# Designing an antibody against a DUF59 domain-containing protein

A surface made of a strand edge, a helix and neighbouring loops poses a mixed chemical problem. Exposed backbone groups need hydrogen-bond partners, nonpolar side chains favour burial, and charged groups are costly to remove from water. The site considered here, on a DUF59 domain-containing protein from a Chloroflexota bacterium, combined all of these features.

Target sequence: MSEQTVSREDVIAVLEGVLDPELHLDIWNLGLVYEVKPDAGKVDIEMTLTSPMCPYGPQLISETQRSVEEMEKVDEVNIEIVWDPPWSMDMMSEDLKFMLGRG

The starting binder was an antibody Fv: VH: QVQLQQSGAELAKPGASVNLSCKASGYTFTSSVDHWVKQRPGQGLEWIGYIEIELNIRSYNQQFKDKATLTADKSSSTAYMQLSRLTYEDSSVYYCARDIDGDFYPSPEMDVWGTGTTVTVSS VL: DVLMTQIPLSLPVSLGDQASISCRSSQNLEDDDGNIYLEWYLQKPGQSPKLLIYKGSNRASGVPDRFSGSGSGTDFTLKISRVEAEDLGVYYCFQGTAGLATFGSGTKLEIK

Modelled complex:
């Protein structure tokens, strides 16, 4: 088989290992990642935070950057921080909402 | 001693693109955040966005997301803003500014500013 | 979007007067710990903007003690205790919360 580039699913799996330091839940299931766009060795990510005033924001963003950069065949990671739409609990995955009793 | 030197005036036609530069000196460029601000003639200030230099993290004012592209060259200590698909509304002075604490959120503190680059869009 | 309203738009003064400029935000700029996310800038005629006050009340490097910032929540004030000729120009309040930085409309400080 020919050598594969990074898939969207591969990046998502890494993001599922990055935990919000306040909630101790991963940023993917929390719905903090709005876009993941791999293109050969480049990965573009749009992400947000639960609050714009959260003091752990820079740490979380840096951990996200590092975790994706460490992936094999990733040469460049570009994170854009976005605030529109604002994050809400409705953006959590259906599995996480079910686990928390939100239905 | 700490300075941001901006490129010279640009004259462009509608539909073109321009690339504005902002060269940093007197401080550690990679430990900083570079911001861009627009000012139309006789008008107030509009924040465009920032780039955090070390990690290449960007954030844009939604109104500029399809207009401006922010990049940086660490080896030359230079930040860039490309303005694309220019219209007459893009005729302005564009400033770059440094955030002293490297804190790209929640609130930037733009302590050192460039002298501005005038962009004139005319047919 | 956060709306930043400045009053007055123009403030004529005599040298030596006290000046007071108001800024009101459509969103609360104070966090639960009491940190204020509001800045003030001055743009003198023909010059780039210059940071005066950060985080509500802290003077930037080189800013004289005649400048003071105060306020909380959504209402903020910049005061100049004794206006000097070098203080003339346009004053902007600024906020960067919610990821969308917004300047106020500006207040022009000018001689009567």
């Amino acid at each position: 088989m020919s050598e594969q580039t990074v898939s969207r699913e591969d990046v998502i799996a890494v993001l599922e290992g990055v935990l919000d330091p306040e909630l101790h839940l991963d940023i993917w299931n929390l719905g903090l990642v709005y876009e993941v766009k791999p293109d050969a060795g480049k990965v573009d990510i749009e992400m947000t935070l639960t609050s714009p005033m959260c003091p752990y924001g820079p740490q979380l963003i840096s951990e996200t950057q590092r975790s994706v950069e460490e992936m094999e065949k990733v040469d460049e990671v570009n994170i854009e921080i976005v605030w529109d739409p604002p994050w809400s609990m409705d953006m959590m995955s259906e599995d996480l909402k079910f686990m928390l009793g939100r239905g | 001693q700490v300075q941001l030197q901006q490129s010279g005036a640009e004259l462009a036609k509608p539909g073109a693109s321009v690339n504005l530069s902002c060269k940093a000196s007197g401080y550690t460029f990679t430990s900083s955040v570079d911001h861009w601000v627009k000012q139309r003639p006789g008008q107030g200030l509009e924040w465009i966005g920032y780039i955090e230099i070390e990690l290449n993290i960007r954030s844009y004012n939604q109104q500029f997301k399809d207009k401006a592209t922010l990049t940086a060259d660490k080896s030359s200590s230079t930040a860039y803003m490309q303005l694309s698909r220019l219209t007459y509304e893009d005729s302005s002075v564009y400033y770059c500014a440094r955030d002293i604490d490297g804190d790209f959120y929640p609130s930037p503190e733009m302590d050192v500013w460039g002298t501005g680059t005038t962009v004139t869009v005319s047919s | 979007d956060v709306l930043m309203t400045q009053i007055p738009l123009s403030l004529p003064v005599s040298l030596g007067d006290q000046a007071s400029i108001s800024c009101r935000s459509s969103q609360n700029l104070e966090d639960d710990d009491g940190n204020i996310y509001l800045e003030w800038y001055l743009q003198k005629p023909g010059q780039s903007p210059k940071l005066l006050i950060y985080k509500g009340s802290n003077r930037a490097s080189g800013v004289p003690d005649r400048f003071s910032g105060s306020g909380s929540g959504t209402d903020f004030t910049l005061k100049i205790s004794r206006v000097e000729a070098e203080d003339l120009g346009v004053y902007y309040c600024f906020q960067g919360t919610a990821g969308l930085a917004t300047f106020g409309s500006g207040t022009k400080l000018e001689i009567k």

All structures and outcomes below were computed rather than measured, and real binding may differ. Binder residues carry H: for the heavy chain or L: for the light chain, while target residues have no prefix. Numbering is sequential along each chain and follows no antibody scheme.

In the starting model, CDR-H2 ran alongside the target strand from N78 to I81. CDR-H3 lay against the helix around P58 and the adjoining loop, and the light chain met P52 and M53. Each step was compared with the baseline, meaning the best design up to that point.

## 1. H:R58->W

With H:R58->W in CDR-H2, predicted affinity was higher. Arginine had hydrogen-bonded to N78, whereas tryptophan lay against N78 and E80 and kept the backbone pairing with I79 and I81. H:N56 gained a backbone hydrogen bond with I79, although bonds from H:L55 to Q65 and H:Y105 to G57 were lost. The broad indole ring may have helped by covering the paired backbones. This variant became the baseline.

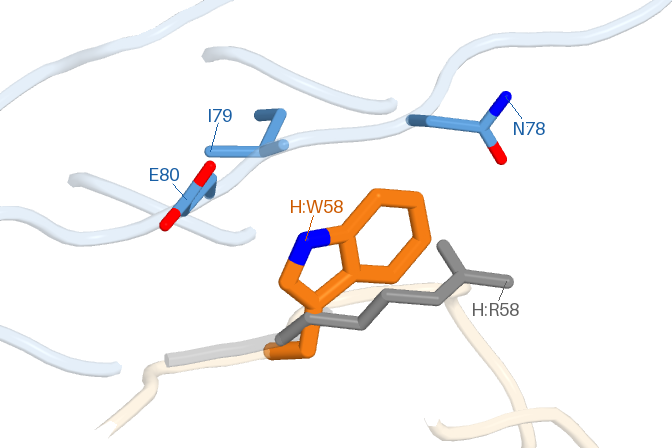
H:R58->W is shown with the old side chain in gray, the new one in orange, and target residues N78, I79 and E80 in blue. In every panel, a dashed line is a polar contact in that particular model; some don't hold up in repeat predictions, and the text doesn't count them.

## 2. L:T97->A

The CDR-L3 mutation L:T97->A ranked about level with the baseline. Both threonine and alanine only grazed P52 and M53, suggesting that the threonine hydroxyl contributed little. The baseline kept threonine.

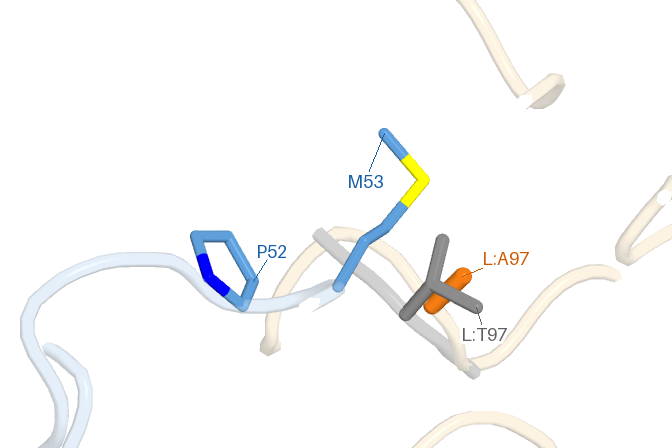
L:T97->A is shown beside P52 and M53.

## 3. L:L29->V, L:T97->L and L:G99->W

Together, L:L29->V, L:T97->L and L:G99->W were predicted to bind far worse. Previously, L:L29 in CDR-L1 and L:T97 had lightly touched M53, and the backbone of L:G99 in CDR-L3 had hydrogen-bonded to W83. The variant could not be placed reliably on the target. Extra bulk in CDR-L3 was a plausible cause, but no single mutation could be blamed.

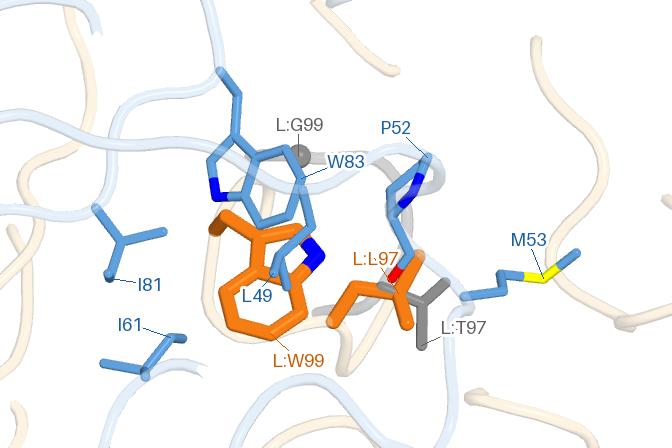
L:G99->W and L:T97->L are overlaid on the earlier pose near P52, M53, I81 and W83.

## 4. L:T97->Y

On its own, L:T97->Y came out far behind in the prediction. Threonine had sat at the fringe of P52 and M53, and with tyrosine the binding arrangement became uncertain. Since alanine had been tolerated, the position probably lacked room for a large ring. A light contact need not mean that there is space to fill.

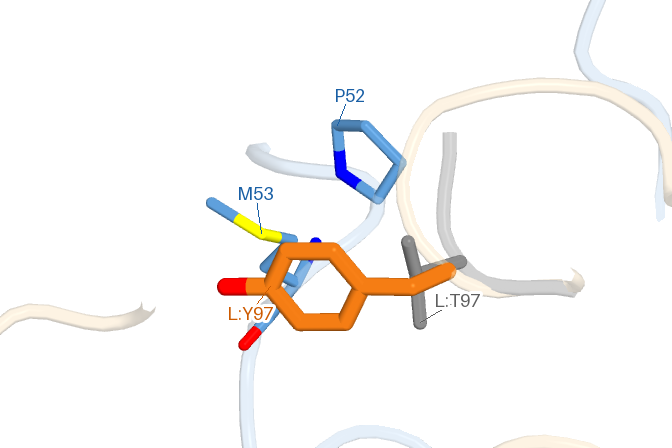
L:T97->Y is overlaid on the earlier pose beside P52 and M53.

## 5. H:S59->R

The CDR-H2 mutation H:S59->R ranked far worse. Serine had rested against I81 and hydrogen-bonded to its backbone, while the arginine variant gave no dependable complex. A short hydroxyl side chain can reach a nearby backbone without holding the chains apart, which a long, charged arginine probably could not do.

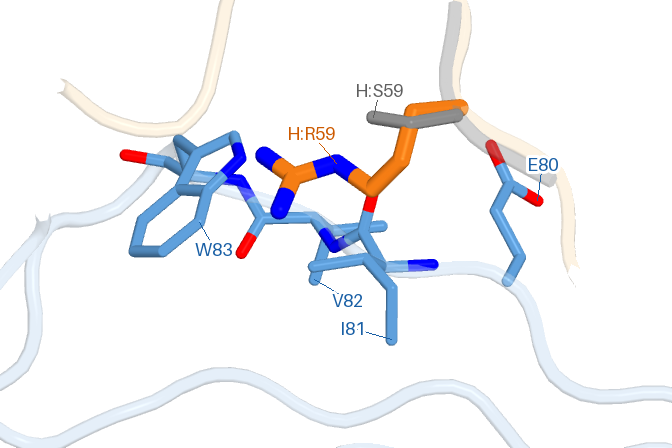
H:S59->R is overlaid on the earlier pose with E80, I81, V82 and W83.

## 6. H:Y105->S

Predicted affinity was lower after H:Y105->S in CDR-H3. Tyrosine had nestled among L49, P52, G57, P58 and W83 and hydrogen-bonded to the C54 backbone. Serine made no consistent contact. It still offered a hydroxyl, but apparently lacked the reach and nonpolar surface to occupy this pocket.

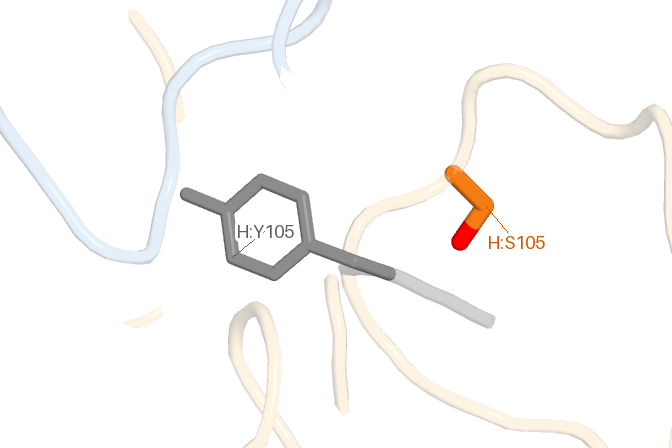
H:Y105->S is shown with the old binder laid onto the new pose and no target residue near enough to draw.

## 7. L:Y37->G

L:Y37->G, in CDR-L1, was inferior by the score. Tyrosine had leaned on M53, and glycine left nothing in its place. The heavy-chain contacts shifted too: H:Y105 exchanged L49 and P52 for M53, C54 and P55, while H:F104 lost I61. Aromatic rings pair well with methionine, and this one may also have helped position the binder.

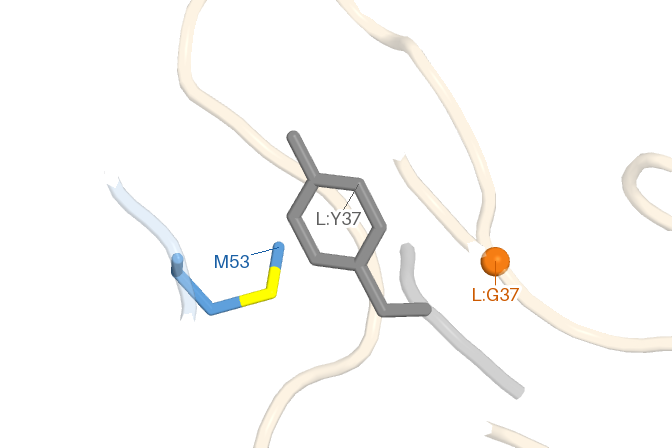
L:Y37->G is shown next to M53.

## 8. L:L100->G

With L:L100->G in CDR-L3, the design was predicted to bind far worse. Leucine had made no persistent target contact, so direct contacts did not explain why the variant lacked a reliable pose. Glycine may have made the loop too flexible or removed packing within the antibody.

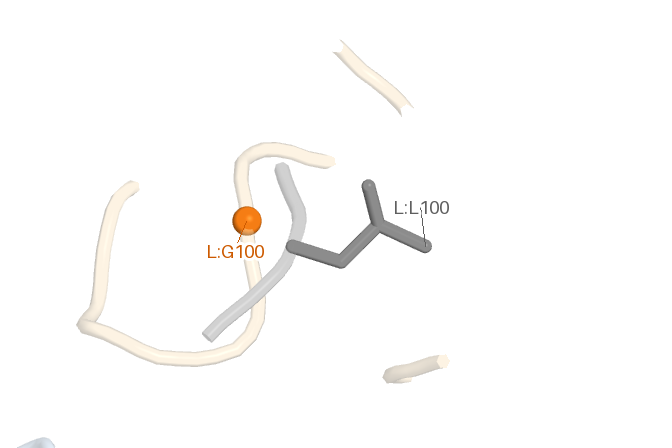
L:L100->G is shown with no target residue close enough to draw.

## 9. H:L55->F

The CDR-H2 mutation H:L55->F ranked worse. Leucine had fitted against S62, Q65 and R66 on the helix, but phenylalanine touched only Q65. Even polar residues offer carbon surfaces for packing, and leucine seemed to match their contour better than a flat ring did.

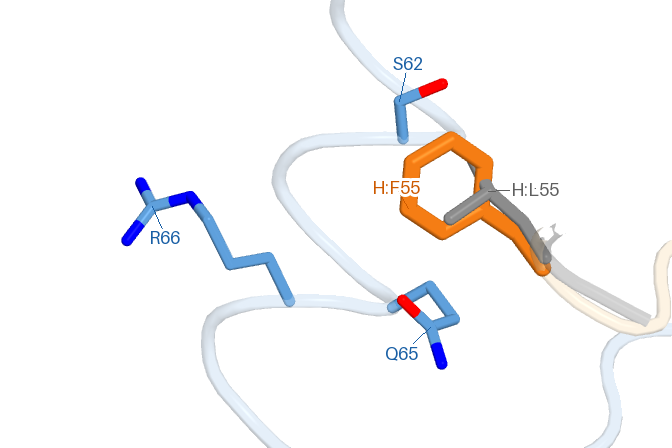
H:L55->F is shown against S62, Q65 and R66.

## 10. H:P106->L

H:P106->L, in CDR-H3, came out ahead in the prediction. Proline had only brushed P52, whereas leucine reached M53, P55 and P58. Nearby, H:F104 gained contact with I81 and H:Y105 stopped packing against P52. The likely benefit was burial of a nonpolar patch of methionine and prolines. The mutation joined H:W58 in the baseline.

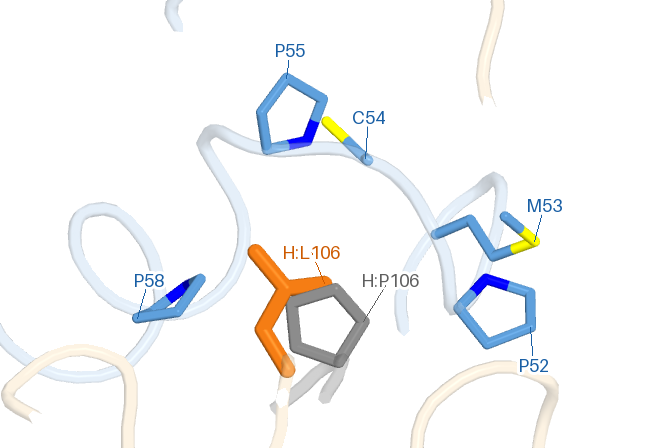
H:P106->L is shown with P52, M53, C54, P55 and P58.

## 11. H:L55->I, H:Y105->L and L:T97->K

Combining H:L55->I, H:Y105->L and L:T97->K gave a far lower predicted affinity. The original residues had contacted the helix around Q65, the pocket between L49 and W83, and M53, respectively. No trustworthy pose emerged for the variant. Altered branching, loss of the aromatic ring and a long charged side chain beside methionine could each have contributed.

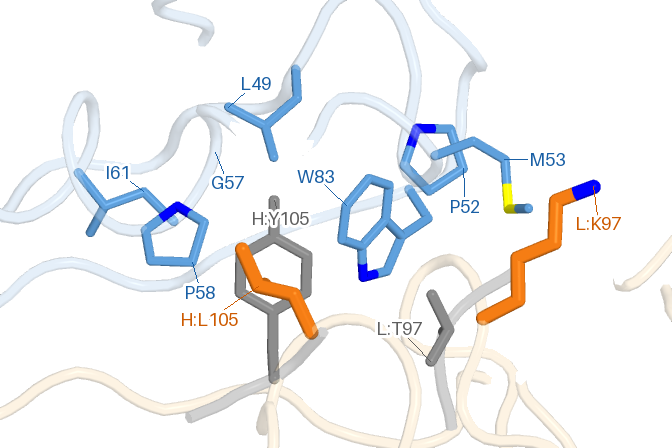
H:Y105->L and L:T97->K are shown with target residues including L49, M53, P58 and W83.

## 12. L:T97->A, L:A98->L and L:L100->P

The CDR-L3 combination L:T97->A, L:A98->L and L:L100->P was predicted to bind better. L:A97 kept threonine's packing against M53 and added a backbone-to-backbone hydrogen bond with it. L:L98 settled against M53, which alanine had only skimmed, and L:P100 made fuller contact with W83 than leucine had. H:Y105 also gained a hydrogen bond to the P52 backbone, while H:F104 lost I61.

Proline restricts backbone motion and leucine adds nonpolar surface, so the loop may have adopted a better-fitting shape. L:T97->A alone had been neutral on an earlier baseline, and the gain could be assigned only to the set. All three mutations were carried forward.

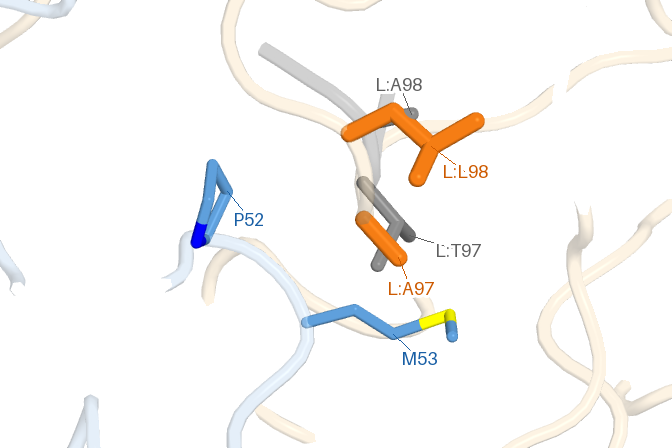
L:T97->A and L:A98->L are shown beside P52 and M53.

## 13. H:V33->L

The CDR-H1 mutation H:V33->L was inferior by the score. Neither residue held a steady contact with the target. However, H:L55 lost its packing against S62 and R66, along with a backbone hydrogen bond to Q65 that the baseline had regained. The larger side chain may have nudged the neighbouring CDR-H2 loop out of position.

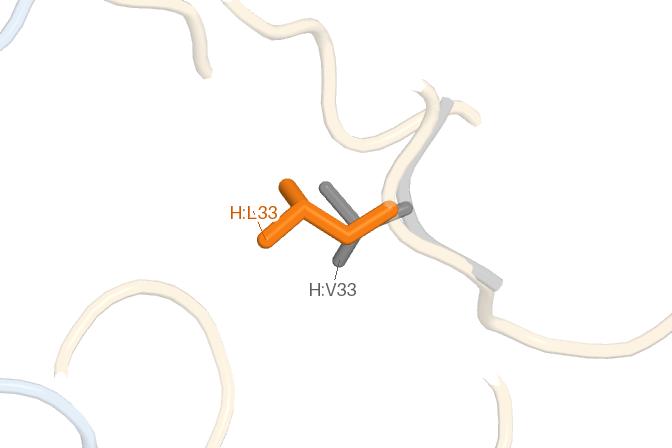
H:V33->L is shown with no target residue within drawing range.

## 14. H:E54->K

Predicted affinity was lower with H:E54->K in CDR-H2. Glutamate had formed a salt bridge with R66, whereas lysine found no stable partner on the target, and H:L55 lost R66 as well. The charge reversal probably turned attraction into repulsion.

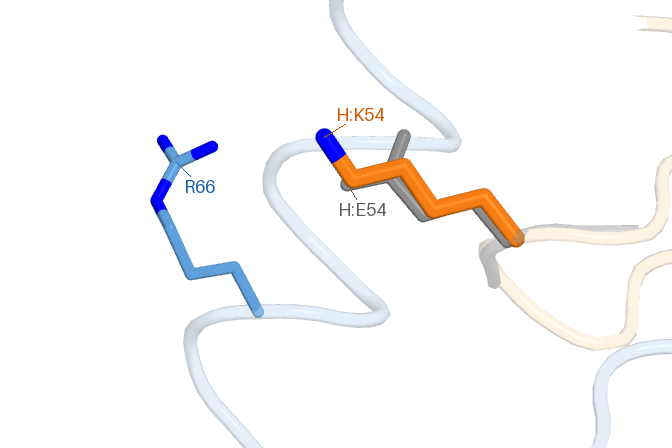
H:E54->K is shown near R66.

## 15. H:D101->H, H:Y105->S and H:S107->D

The CDR-H3 set H:D101->H, H:Y105->S and H:S107->D ranked far worse. Heavy-chain positions 101 and 107 had no regular target contact before or after. H:S105 merely grazed P58, giving up tyrosine's pocket contacts and its bond to P52. H:L55 lost its Q65 bond and R66 contact, and H:L106 lost P55, although H:F104 regained I61. Step 6 made tyrosine loss a likely contributor, but the effects of the other mutations remained unresolved.

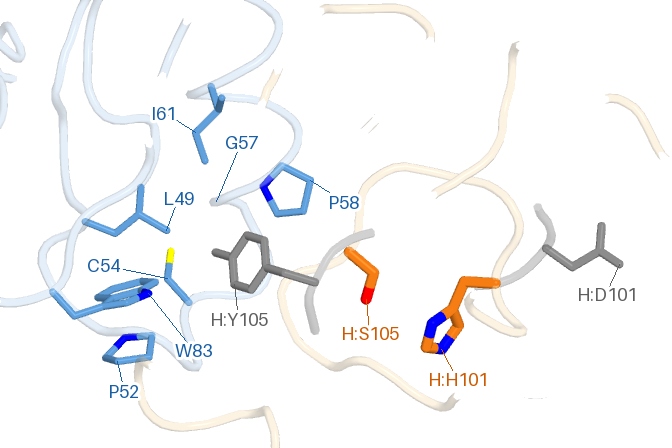
H:Y105->S and H:D101->H are shown with target residues including L49, P52, P58 and W83.

## 16. L:Y37->H

L:Y37->H came out behind in the prediction. Histidine still touched M53, as tyrosine had, but the hydrogen bonds from H:L55 to Q65, H:Y105 to P52 and L:A97 to M53 disappeared. Together with the glycine result, this suggested that the larger tyrosine ring supported the geometry of the wider interface.

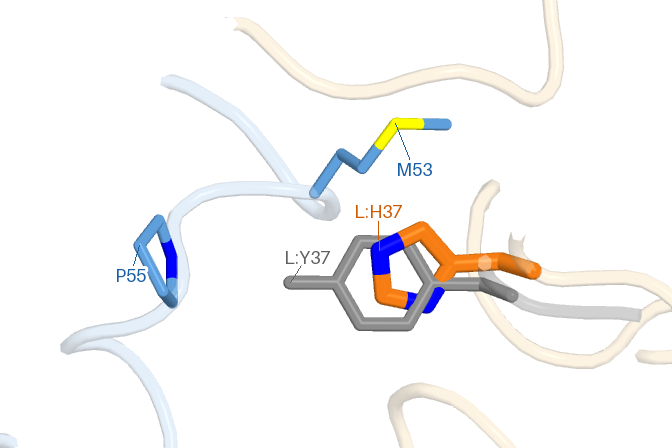
L:Y37->H is shown beside M53 and P55.

## 17. H:Y105->V

With H:Y105->V, the design was predicted to bind far worse. Valine retained P58 and W83 but lost L49, G57, I61 and the hydrogen bond to P52. H:F104 and H:L55 also lost helix contacts, although L:L98 gained P52. Hydrophobicity alone appeared insufficient without tyrosine's length, ring and polar tip.

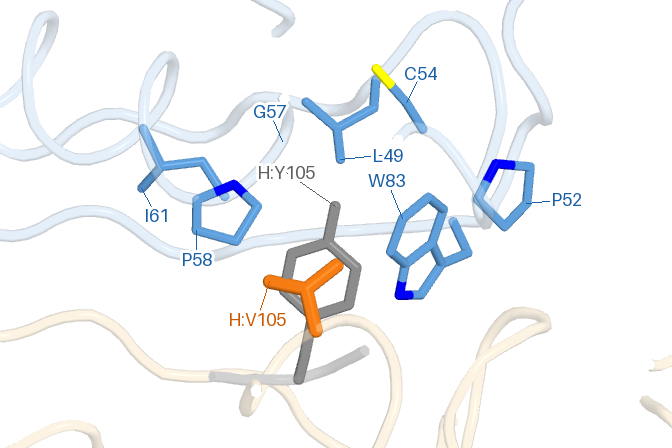
H:Y105->V is shown among target residues including L49, P52, P58, I61 and W83.

## 18. L:L29->Y

The CDR-L1 mutation L:L29->Y ranked worse. Like leucine, tyrosine made only glancing contact with M53. Meanwhile, L:A97 lost its packing against M53 and H:Y105 lost its bond to P52. The added bulk seemed to disturb neighbouring loops without contributing a useful contact.

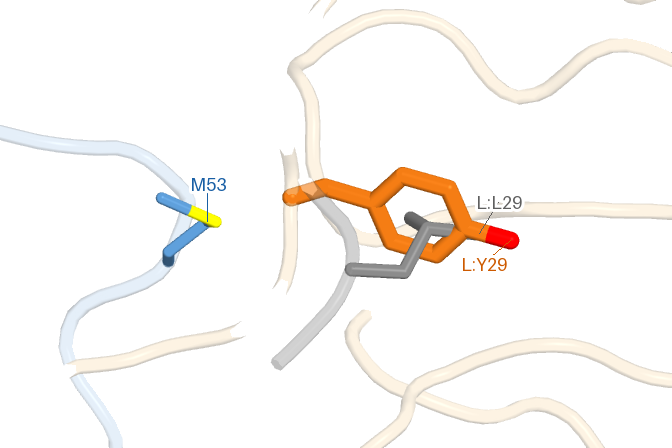
L:L29->Y is shown near M53.

## What the predictions favoured for this target

The best design came from step 12 and ranked far better than the start, with a confidently predicted interface. It carried H:R58->W, H:P106->L, L:T97->A, L:A98->L and L:L100->P.

Final sequence: VH: QVQLQQSGAELAKPGASVNLSCKASGYTFTSSVDHWVKQRPGQGLEWIGYIEIELNIWSYNQQFKDKATLTADKSSSTAYMQLSRLTYEDSSVYYCARDIDGDFYLSPEMDVWGTGTTVTVSS VL: DVLMTQIPLSLPVSLGDQASISCRSSQNLEDDDGNIYLEWYLQKPGQSPKLLIYKGSNRASGVPDRFSGSGSGTDFTLKISRVEAEDLGVYYCFQGALGPATFGSGTKLEIK

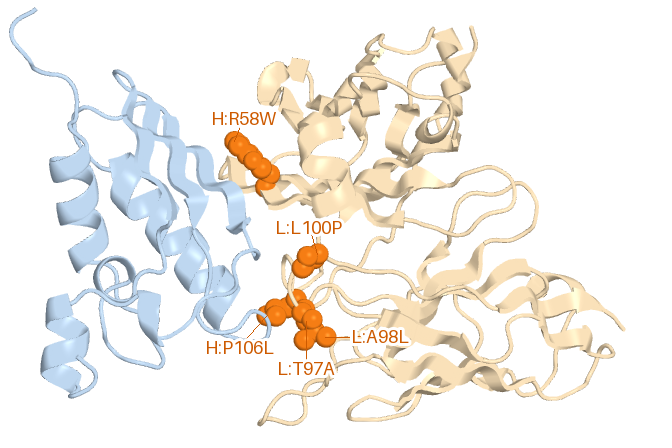
The whole final complex is shown with the target in pale blue, the binder in pale orange and the side chains that differ from the start as orange spheres.

Along the target strand, the predictions favoured backbone pairing of H:N56 and H:W58 with the I79 to I81 segment. This was accompanied by a broad aromatic at H:58, a nonpolar side chain at H:57 and a small hydrogen-bonding one at H:59. On the helix, they favoured leucine at H:55 and a negative charge at H:54 opposite R66. H:K65 supplied the complementary charge for E80.

In the nonpolar region, the preferred arrangement had tyrosine at H:105 filling the pocket and bonding to the loop backbone, with leucine at H:106 covering M53, P55 and P58. The light chain surrounded M53 with L:Y37, a small residue at L:97 and L:L98, while L:P100 met W83. The CDR-L3 mutations were supported only as a group.

The predictions argued against shrinking H:Y105 or L:Y37, reversing the charge at H:54, and placing glycine at L:100. They also disfavoured the bulkier residues tried at H:33, H:55, H:59, L:29 and L:97. Larger side chains were favoured where they covered more target surface while leaving the strand pairing and the tyrosine pocket in place.